Side-chain swaps in a nanobody against a DUF3006 domain-containing protein

The site on this DUF3006 domain-containing protein posed a problem of mixed chemistry. Aromatic and aliphatic side chains on its helices lay beside charged groups on helices, strands and loops, so a binder had to cover nonpolar surface while accommodating the neighboring charges.

Target sequence: MKSYMTIDRIEGKFAICELEFISTEQSAEVDYWERDTEMIDVPTAMLKDPEQGDVFMVEHEKETLYRIYGKDNEEKRRRIEALKAIMG

Starting nanobody (VHH) sequence: QVQLQESGGGLVQAGGSLRLSCAASGTIIFLLIAGWYRQAPGKERELVASIIARIRIKYADSVKGRFTISRDNAKNTVYLQMNSLKPEDTAVYYCAVRVILGGILIPSRPYWGQGTQVTVSS

The two are predicted to dock like this:
């Protein structure tokens, strides 16, 4: 499935990522902080300039990544705006 | 890093009350989501109550009217007031939170507590 993946943190040569188990097509129905997710380790060499909080679009089955499409800065901005609305 | 300190579990007679506390510490700007989950022996973990920001509160049907979730933003602490306790409420109770960390305005991954035992005797 095609999903979003968020960088939680960088630890040495690995990005510790939160992988979403809902497709990007269905994601508008569920606030991103309420989605089912799993933590996975991704070598930073597979990511372009990964930083904490970056949102990537990926293709996966279960916890296995098949493809990394790159950063989705528009989705990151949308998530930041949604968060600001909740904080008040 | 976020650390959770759970407290308030224990043994209580049916009809009694307990108040669970979950204090989050770390470089926290905002406690975004907090929830209480429980797992009884031989059962799957279930959501008991959750609070998103200050507005969206959810309860399991089995606890509505008896349990109240609340939060103290100044202390980054979440509470579960449990009244009219029943033997069926016996379980390990887990706190889970997502926070906004210092330095970045994005939600964290979920952080889980170690759990606290609640035992309700007949």
């Amino acid at each position: 499935m095609k999903s979003y993946m968020t960088i939680d943190r960088i630890e040495g040569k690995f990005a510790i990522c939160e992988l979403e188990f809902i497709s990007t097509e269905q994601s508008a129905e569920v606030d991103y902080w309420e989605r089912d997710t799993e933590m996975i380790d991704v070598p930073t060499a597979m990511l372009k300039d990964p930083e904490q909080g970056d949102v990537f679009m990926v293709e996966h089955e279960k916890e296995t990544l098949y493809r990394i499409y790159g950063k989705d800065n528009e989705e990151k901005r949308r998530r930041i705006e949604a968060l600001k609305a909740i904080m008040g | 890093q976020v650390q959770l300190q759970e407290s308030g579990g224990g043994l209580v007679q049916a009809g009694g009350s307990l108040r669970l506390s979950c204090a989050a510490s770390g470089t926290i700007i905002f406690l975004l989501i907090a929830g209480w989950y429980r797992q009884a022996p031989g059962k799957e973990r279930e959501l008991v109550a959750s609070i998103i920001a200050r507005i969206r509160i959810k309860y399991a049907d089995s606890v509505k009217g008896r349990f109240t979730i609340s939060r103290d933003n100044a202390k980054n602490t979440v509470y579960l007031q449990m009244n009219s306790l029943k033997p069926e409420d016996t379980a390990v109770y887990y706190c889970a939170v997502r926070v906004i960390l210092g330095g970045i305005l994005i939600p964290s991954r979920p952080y889980w507590g170690q759990g606290t035992q609640v035992t309700v005797s007949s």

All structures and binding outcomes described here were computed, and none was measured. Residues were numbered sequentially along each chain, without an antibody numbering scheme. Every swap was in the nanobody, and each mutant was built from and compared with the reference, the best design up to that point.

The first mutant was p.Leu32Met + p.Ile106Ala + p.Ser108Leu. Leu32 in CDR1 had rested against target Leu83, while in CDR3 Ile106 had covered target Gln52 and Gly53 and Ser108 had grazed target Glu18. Predicted binding was weaker, and the starting design remained the reference. No reliable bound arrangement emerged, although the small alanine plausibly left surface uncovered.

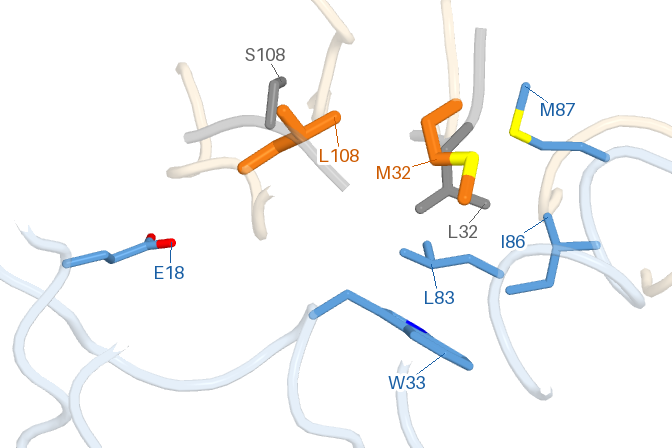
The sites of p.Leu32Met and p.Ser108Leu are shown with target Glu18, Trp33 and Leu83, with old side chains gray, new ones orange and target residues blue. These views use one predicted model apiece and draw its polar contacts as dashes; some don't hold up in repeat predictions, and the text doesn't count them.

In p.Leu32Ser + p.Ile100Asp + p.Ile104Val, the original Leu32 and Ile100 had both contacted target Leu83, and Ile104 had lain against target Gln52. This mutant was expected to be a weaker binder. Its placement was uncertain, but a hydroxyl and a carboxylate were probably poor partners for a leucine on the target helix.

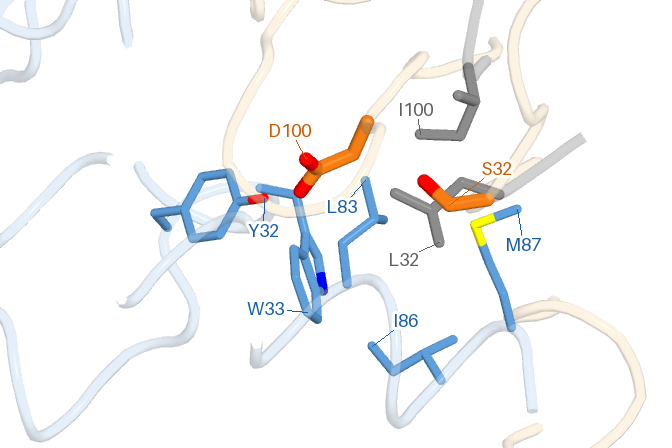
The swaps p.Ile100Asp and p.Leu32Ser are overlaid on the earlier design's pose, near target Trp33, Leu83 and Met87.

The combination p.Leu101Tyr + p.Ile106Asn + p.Arg109Thr lay entirely in CDR3. Leu101 had lacked a consistent partner, Ile106 had met target Gln52 and Gly53, and Arg109 had lain against target Asp8 and Met39, close to the like charge of target Arg9. Predicted binding was essentially unchanged, and the reference was kept. Relief of repulsion may have offset lost packing, but the modelled complex was too uncertain to tell.

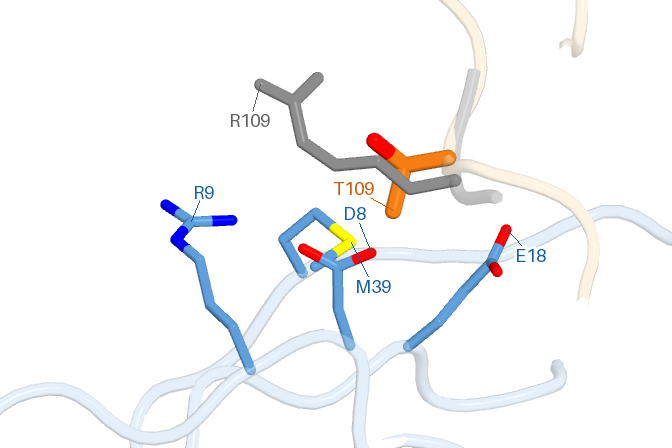
The swap p.Arg109Thr is shown with target Asp8, Arg9, Glu18 and Met39.

Next came p.Ile29Leu + p.Arg98Ser + p.Pro107Gly. Ile29 had only brushed target Met87, and Pro107 had sat against target Tyr32 and Leu83. Arg98 in CDR3 had formed a salt bridge with target Glu18, lain against target Trp33 and hydrogen-bonded to its backbone. The predicted result was weaker binding, with no dependable pose. Serine lacked arginine's reach and charge, and glycine may have loosened the loop.

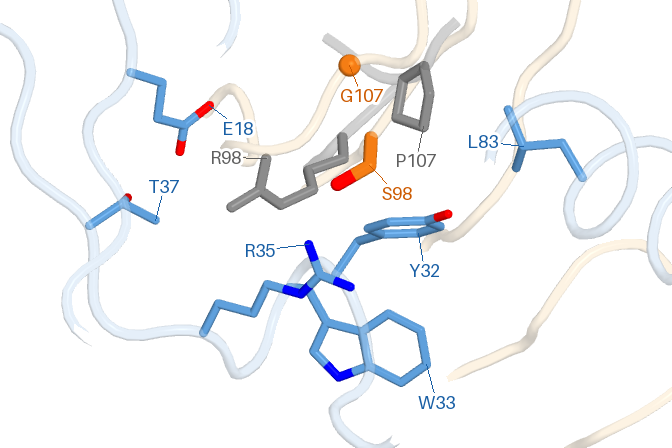
The swaps p.Pro107Gly and p.Arg98Ser appear with target Glu18, Tyr32, Trp33 and Leu83.

The pair p.Arg56Asp + p.Arg98Met replaced Arg56 of CDR2, which had been salt-bridged to target Asp31, and Arg98, the partner of target Glu18 and Trp33. A weaker binder was expected. Although the complex could not be placed reliably, methionine could form no salt bridge, and the new aspartate would presumably have faced a like charge.

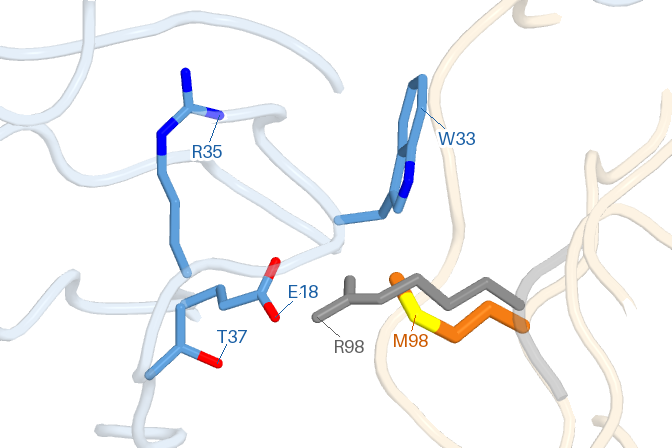
The swap p.Arg98Met is drawn with target Glu18, Trp33, Arg35 and Thr37.

In p.Ile33Tyr + p.Arg54Asp, the old Ile33 of CDR1 had touched target Trp33, while Arg54 of CDR2 had made no lasting contact. Predicted binding was stronger, and this mutant became the reference. Tyr33 spanned target Trp33 and Glu34, whereas Asp54 had no regular partner. Elsewhere, binder Ile52 left target Glu34 and binder Ile104 left target Gln52. The broader ring may have covered the short helix better, but an indirect effect of the charge reversal could not be excluded.

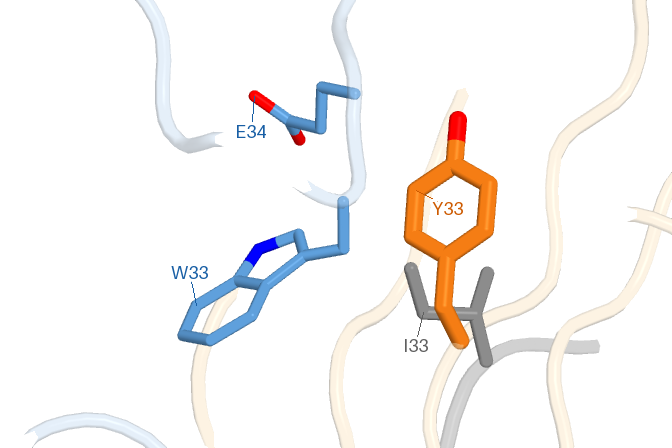
The swap p.Ile33Tyr is shown beside target Trp33 and Glu34.

The mutant p.Tyr33Met + p.Pro107Asp + p.Pro110Gln altered Tyr33, which had covered target Trp33 and Glu34, Pro107, which had met target Tyr32 and Leu83, and Pro110, which had skimmed target Glu18 and Thr37. It was expected to be a much weaker binder and had no trustworthy pose. Likely costs included the missing ring and a carboxylate in nonpolar surroundings.

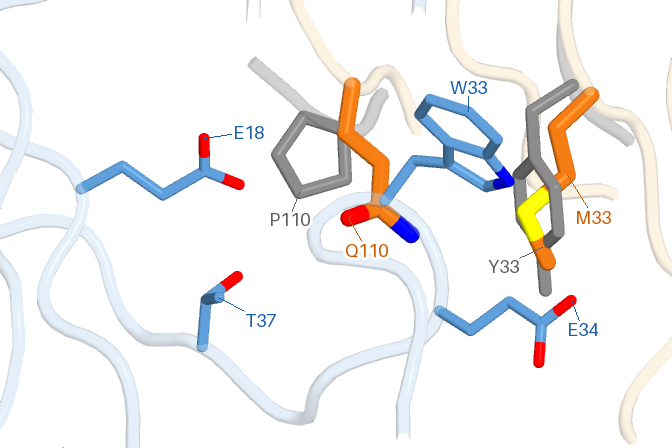
The swaps p.Tyr33Met and p.Pro110Gln are shown with target Glu18, Trp33, Glu34 and Thr37.

With p.Ser50Lys + p.Ile100Lys, lysines replaced Ser50 of CDR2, which had hydrogen-bonded to target Glu34, and Ile100, which had lain against target Leu83 and Met87. Binding was predicted to be weaker, and the geometry remained unresolved. Together with the earlier aspartate, this suggested that position 100 tolerated neither charge well, although neither was tested alone.

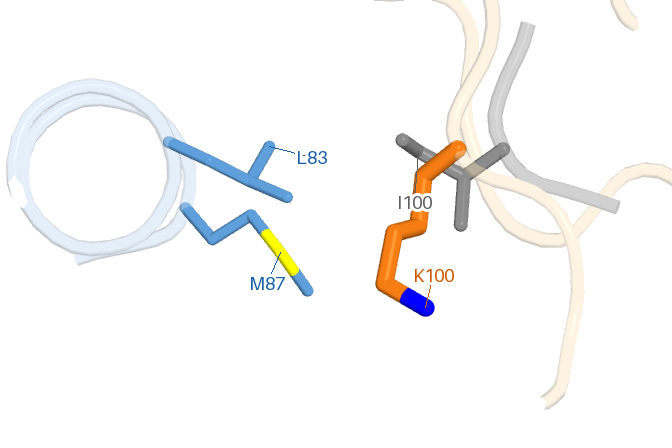
The swap p.Ile100Lys appears next to target Leu83 and Met87.

The swaps p.Arg98Ile + p.Ile106Ser concerned Arg98, still engaged with target Glu18 and Trp33, and Ile106, which in this reference had touched target Gly53. Predicted binding was much weaker. No convincing complex was obtained, but the result suggested that nonpolar bulk could not replace the charge and hydrogen bonding of arginine. Serine may have added to the loss.

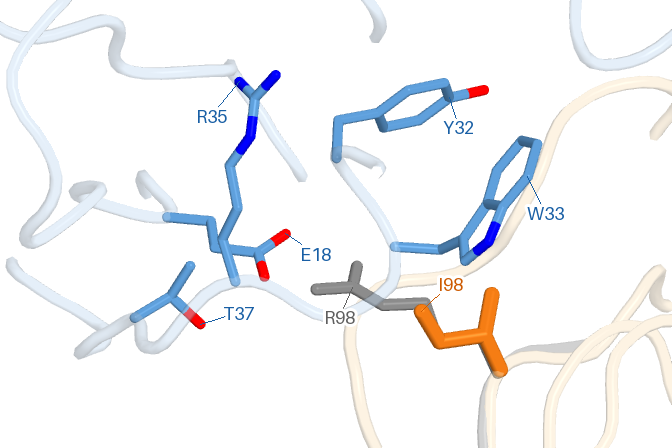
The swap p.Arg98Ile is superimposed on the earlier design's pose, with target Glu18, Tyr32 and Trp33.

In p.Ile106Tyr + p.Pro107Leu + p.Pro110Arg, Ile106 had contacted target Gly53, Pro107 had contacted target Tyr32 and Leu83, and Pro110 had lightly touched target Glu18 and Thr37. The mutant was expected to be a stronger binder and was adopted as the reference. Tyr106 covered target Gln52 and Gly53 and hydrogen-bonded to the glutamine. Leu107 reached target Tyr32, Trp33 and Leu83, and Arg110 hydrogen-bonded to the backbone of target Trp33 and Arg35. Binder Ile104 regained target Gln52, while binder Leu32 and Leu105 lost target Leu83 and Met87, respectively. The larger side chains probably helped by adding both packing and hydrogen bonds, though their shares could not be separated.

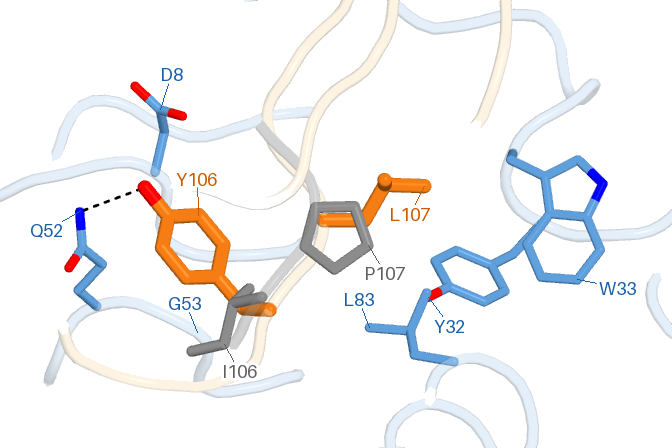
The swaps p.Ile106Tyr and p.Pro107Leu are drawn with target Tyr32, Trp33, Gln52, Gly53 and Leu83.

The set p.Ile52Thr + p.Ile104Ser + p.Tyr106Thr replaced Ile52, which had leaned on target Trp33, Ile104, which had met target Gln52, and Tyr106, the partner of target Gln52 and Gly53. Predicted binding was weaker. Thr52 only grazed the tryptophan, Ser104 held no stable contact, and Thr106 moved to target Lys76 and Ile80. Binder Leu107 lost target Tyr32, Trp33 and Leu83. Gains by binder Leu32, Tyr33 and Leu105 apparently did not compensate for the smaller side chains and shifted loop.

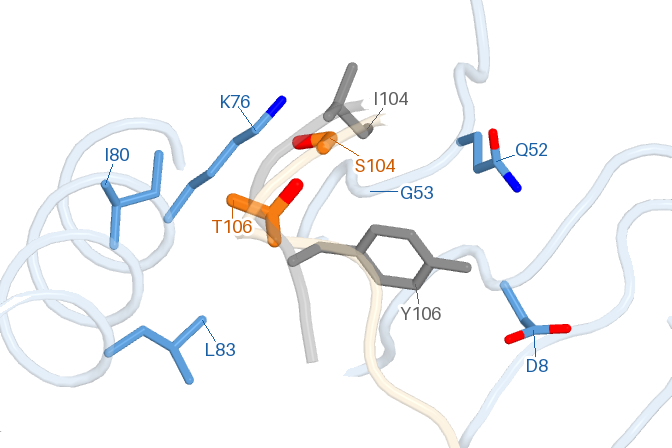
The swaps p.Tyr106Thr and p.Ile104Ser are shown with target Gln52, Gly53, Lys76 and Ile80.

Before p.Phe30Ile + p.Ile52Thr + p.Leu107Lys, Phe30 of CDR1 had touched target Met87, Ile52 had touched target Trp33, and Leu107 had sat among target Tyr32, Trp33 and Leu83. This mutant was expected to be a weaker binder. Ile30 kept the methionine contact, but Thr52 again made only glancing contact, and Lys107 just reached target Asp8 and Gln52. Binder Tyr106 exchanged target Gln52 for Ile80. The charged lysine probably suited the nonpolar cluster poorly, though threonine may have shared the cost.

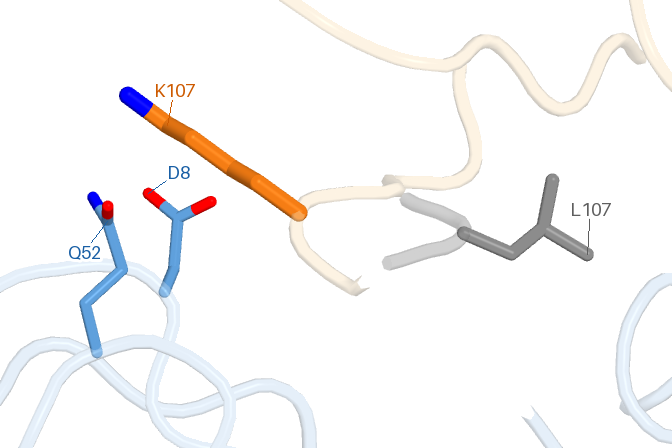
The swap p.Leu107Lys is shown with target Asp8 and Gln52, with the old binder laid onto the new pose.

In p.Phe30Asn + p.Arg56His + p.Arg109Tyr, Phe30 had covered target Met87, Arg56 had formed salt bridges with target Asp31 and Glu34, and Arg109 had contacted target Asp8 and Met39 near Arg9. Predicted binding stayed about level, and the reference stood. Asn30 and His56 had no persistent partners. Tyr109 kept the packing and added a backbone hydrogen bond with target Asp8, while binder Ser50 hydrogen-bonded to target Glu34. These gains and the removal of a like charge may have balanced the losses.

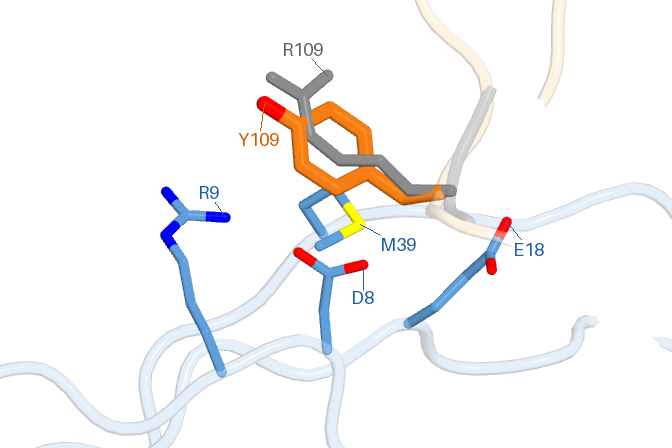
The swap p.Arg109Tyr appears with target Asp8, Arg9, Glu18 and Met39.

The pair p.Tyr33Asn + p.Tyr106Met exchanged Tyr33, which had rested on target Glu34, and Tyr106, which had hydrogen-bonded to target Gln52 and covered it and Gly53. A much weaker binder was expected, and no pose could be trusted. Loss of aromatic surface at either position was a plausible cause.

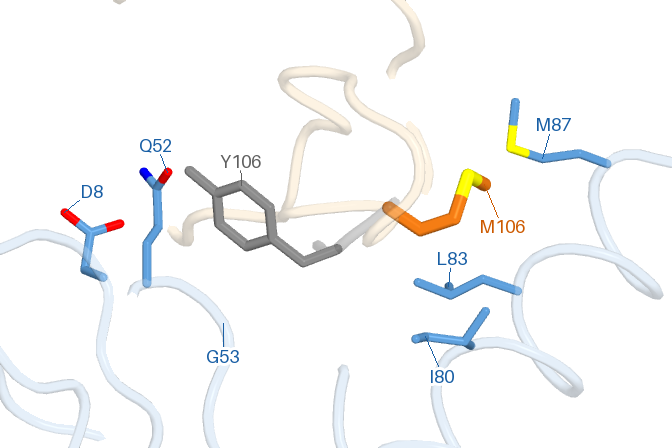
The swap p.Tyr106Met is drawn with target Asp8, Gln52, Gly53 and Leu83.

For p.Ala53Leu + p.Arg98Gln + p.Tyr106Lys, the prior contacts were a light touch of Ala53 in CDR2 on target Ile86, Arg98 with target Glu18 and Trp33, and Tyr106 with target Gln52 and Gly53. Predicted binding was much weaker, and the docking was uncertain. Glutamine could donate hydrogen bonds but carried no charge, which may have mattered alongside the lost tyrosine ring.

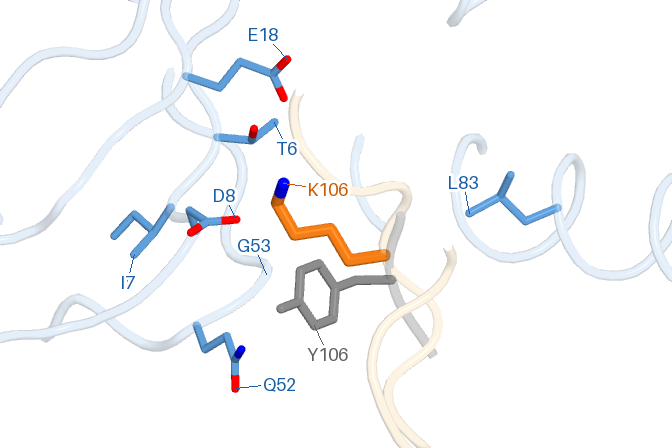
The swap p.Tyr106Lys is shown with target Asp8, Glu18, Gln52 and Gly53.

The mutant p.Arg98Gly + p.Tyr106Phe + p.Arg110Leu changed Arg98, paired with target Glu18 and Trp33, Tyr106, hydrogen-bonded to target Gln52, and Arg110, bonded to the backbone of target Trp33 and Arg35. It was expected to be a far weaker binder. No credible pose was found. Each swap removed side-chain hydrogen bonding, so the result could not show whether phenylalanine alone would have been tolerated.

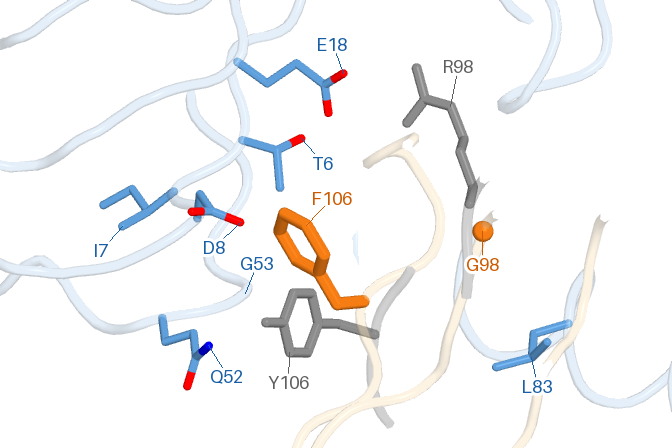
The swaps p.Tyr106Phe and p.Arg98Gly are shown with target Asp8, Glu18, Gln52 and Gly53.

In p.Ala53Val + p.Leu101Tyr + p.Leu105Asp, Ala53 had brushed target Ile86, Leu101 had lacked a steady partner, and Leu105 had lain against target Leu83 and Lys84. Predicted binding was much stronger, and the mutant became the reference. Val53 still only skimmed the isoleucine, but Tyr101 hydrogen-bonded to the side chain and backbone of target Asp8. Asp105 lay against target Lys76 and Ile80 and formed a salt bridge with the lysine. Binder Tyr106 gained target Leu83 and Lys84, and binder Leu32 regained Leu83. Meanwhile, binder Arg98 lost its backbone hydrogen bond, and binder Ile100 and Ile104 left target Leu83 and Gln52, respectively. The new polar pairings probably anchored a rearranged CDR3, but no swap was isolated, and Tyr101 had also appeared in an earlier mutant with unchanged predicted binding.

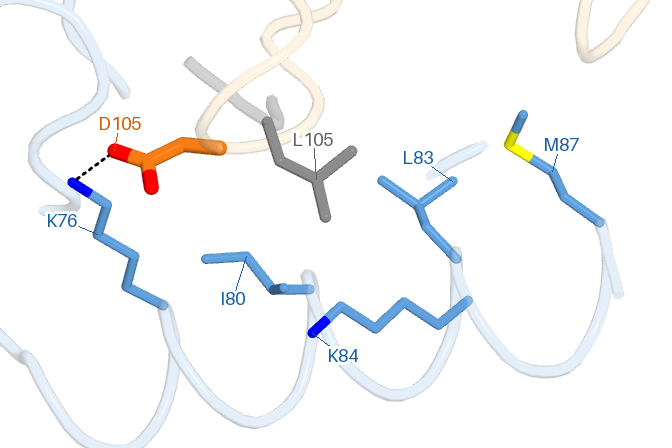
The swap p.Leu105Asp is shown with target Lys76, Ile80, Leu83, Lys84 and Met87.

This mutant was the best design overall, with a confidently modelled interface and much stronger predicted binding than the start. It carried p.Ile33Tyr + p.Ala53Val + p.Arg54Asp + p.Leu101Tyr + p.Leu105Asp + p.Ile106Tyr + p.Pro107Leu + p.Pro110Arg.

Final nanobody sequence: QVQLQESGGGLVQAGGSLRLSCAASGTIIFLLYAGWYRQAPGKERELVASIIVDIRIKYADSVKGRFTISRDNAKNTVYLQMNSLKPEDTAVYYCAVRVIYGGIDYLSRRYWGQGTQVTVSS

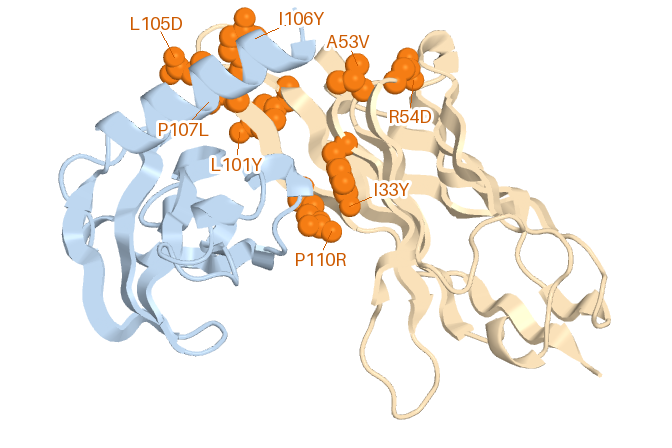
The whole final complex is shown with the target pale blue, the binder pale orange and the side chains that differ from the start as orange spheres.

The predictions favored nonpolar and aromatic cover for the target's helices. In the final model, binder Tyr106 lay along target Ile80, Leu83, Lys84 and Met87, with binder Phe30 and Ile100 also on Met87. Binder Leu32 and Ile52 joined target Trp33 to Leu83 and Ile86, respectively, and binder Tyr33 covered target Glu34. Binder Leu107 had moved to target Gln52.

Around this surface, the predictions favored matched polar groups: binder Arg98 at target Glu18, Asp105 at target Lys76, Tyr101 at target Asp8, and Arg110 at the backbone of target Glu34 and Arg35. Binder Arg56, Lys58 and framework Arg45 paired with the acidic patch of target Asp31, Glu34 and Asp36, although Phe30, Arg56 and Arg109 could be replaced together with little predicted change. Since swaps always came in groups, each preference remained an inference. The predictions argued against replacing binder Arg98, placing charges at binder positions 100 or 107, shrinking binder Ile52, or giving up the tyrosines at binder positions 33 and 106.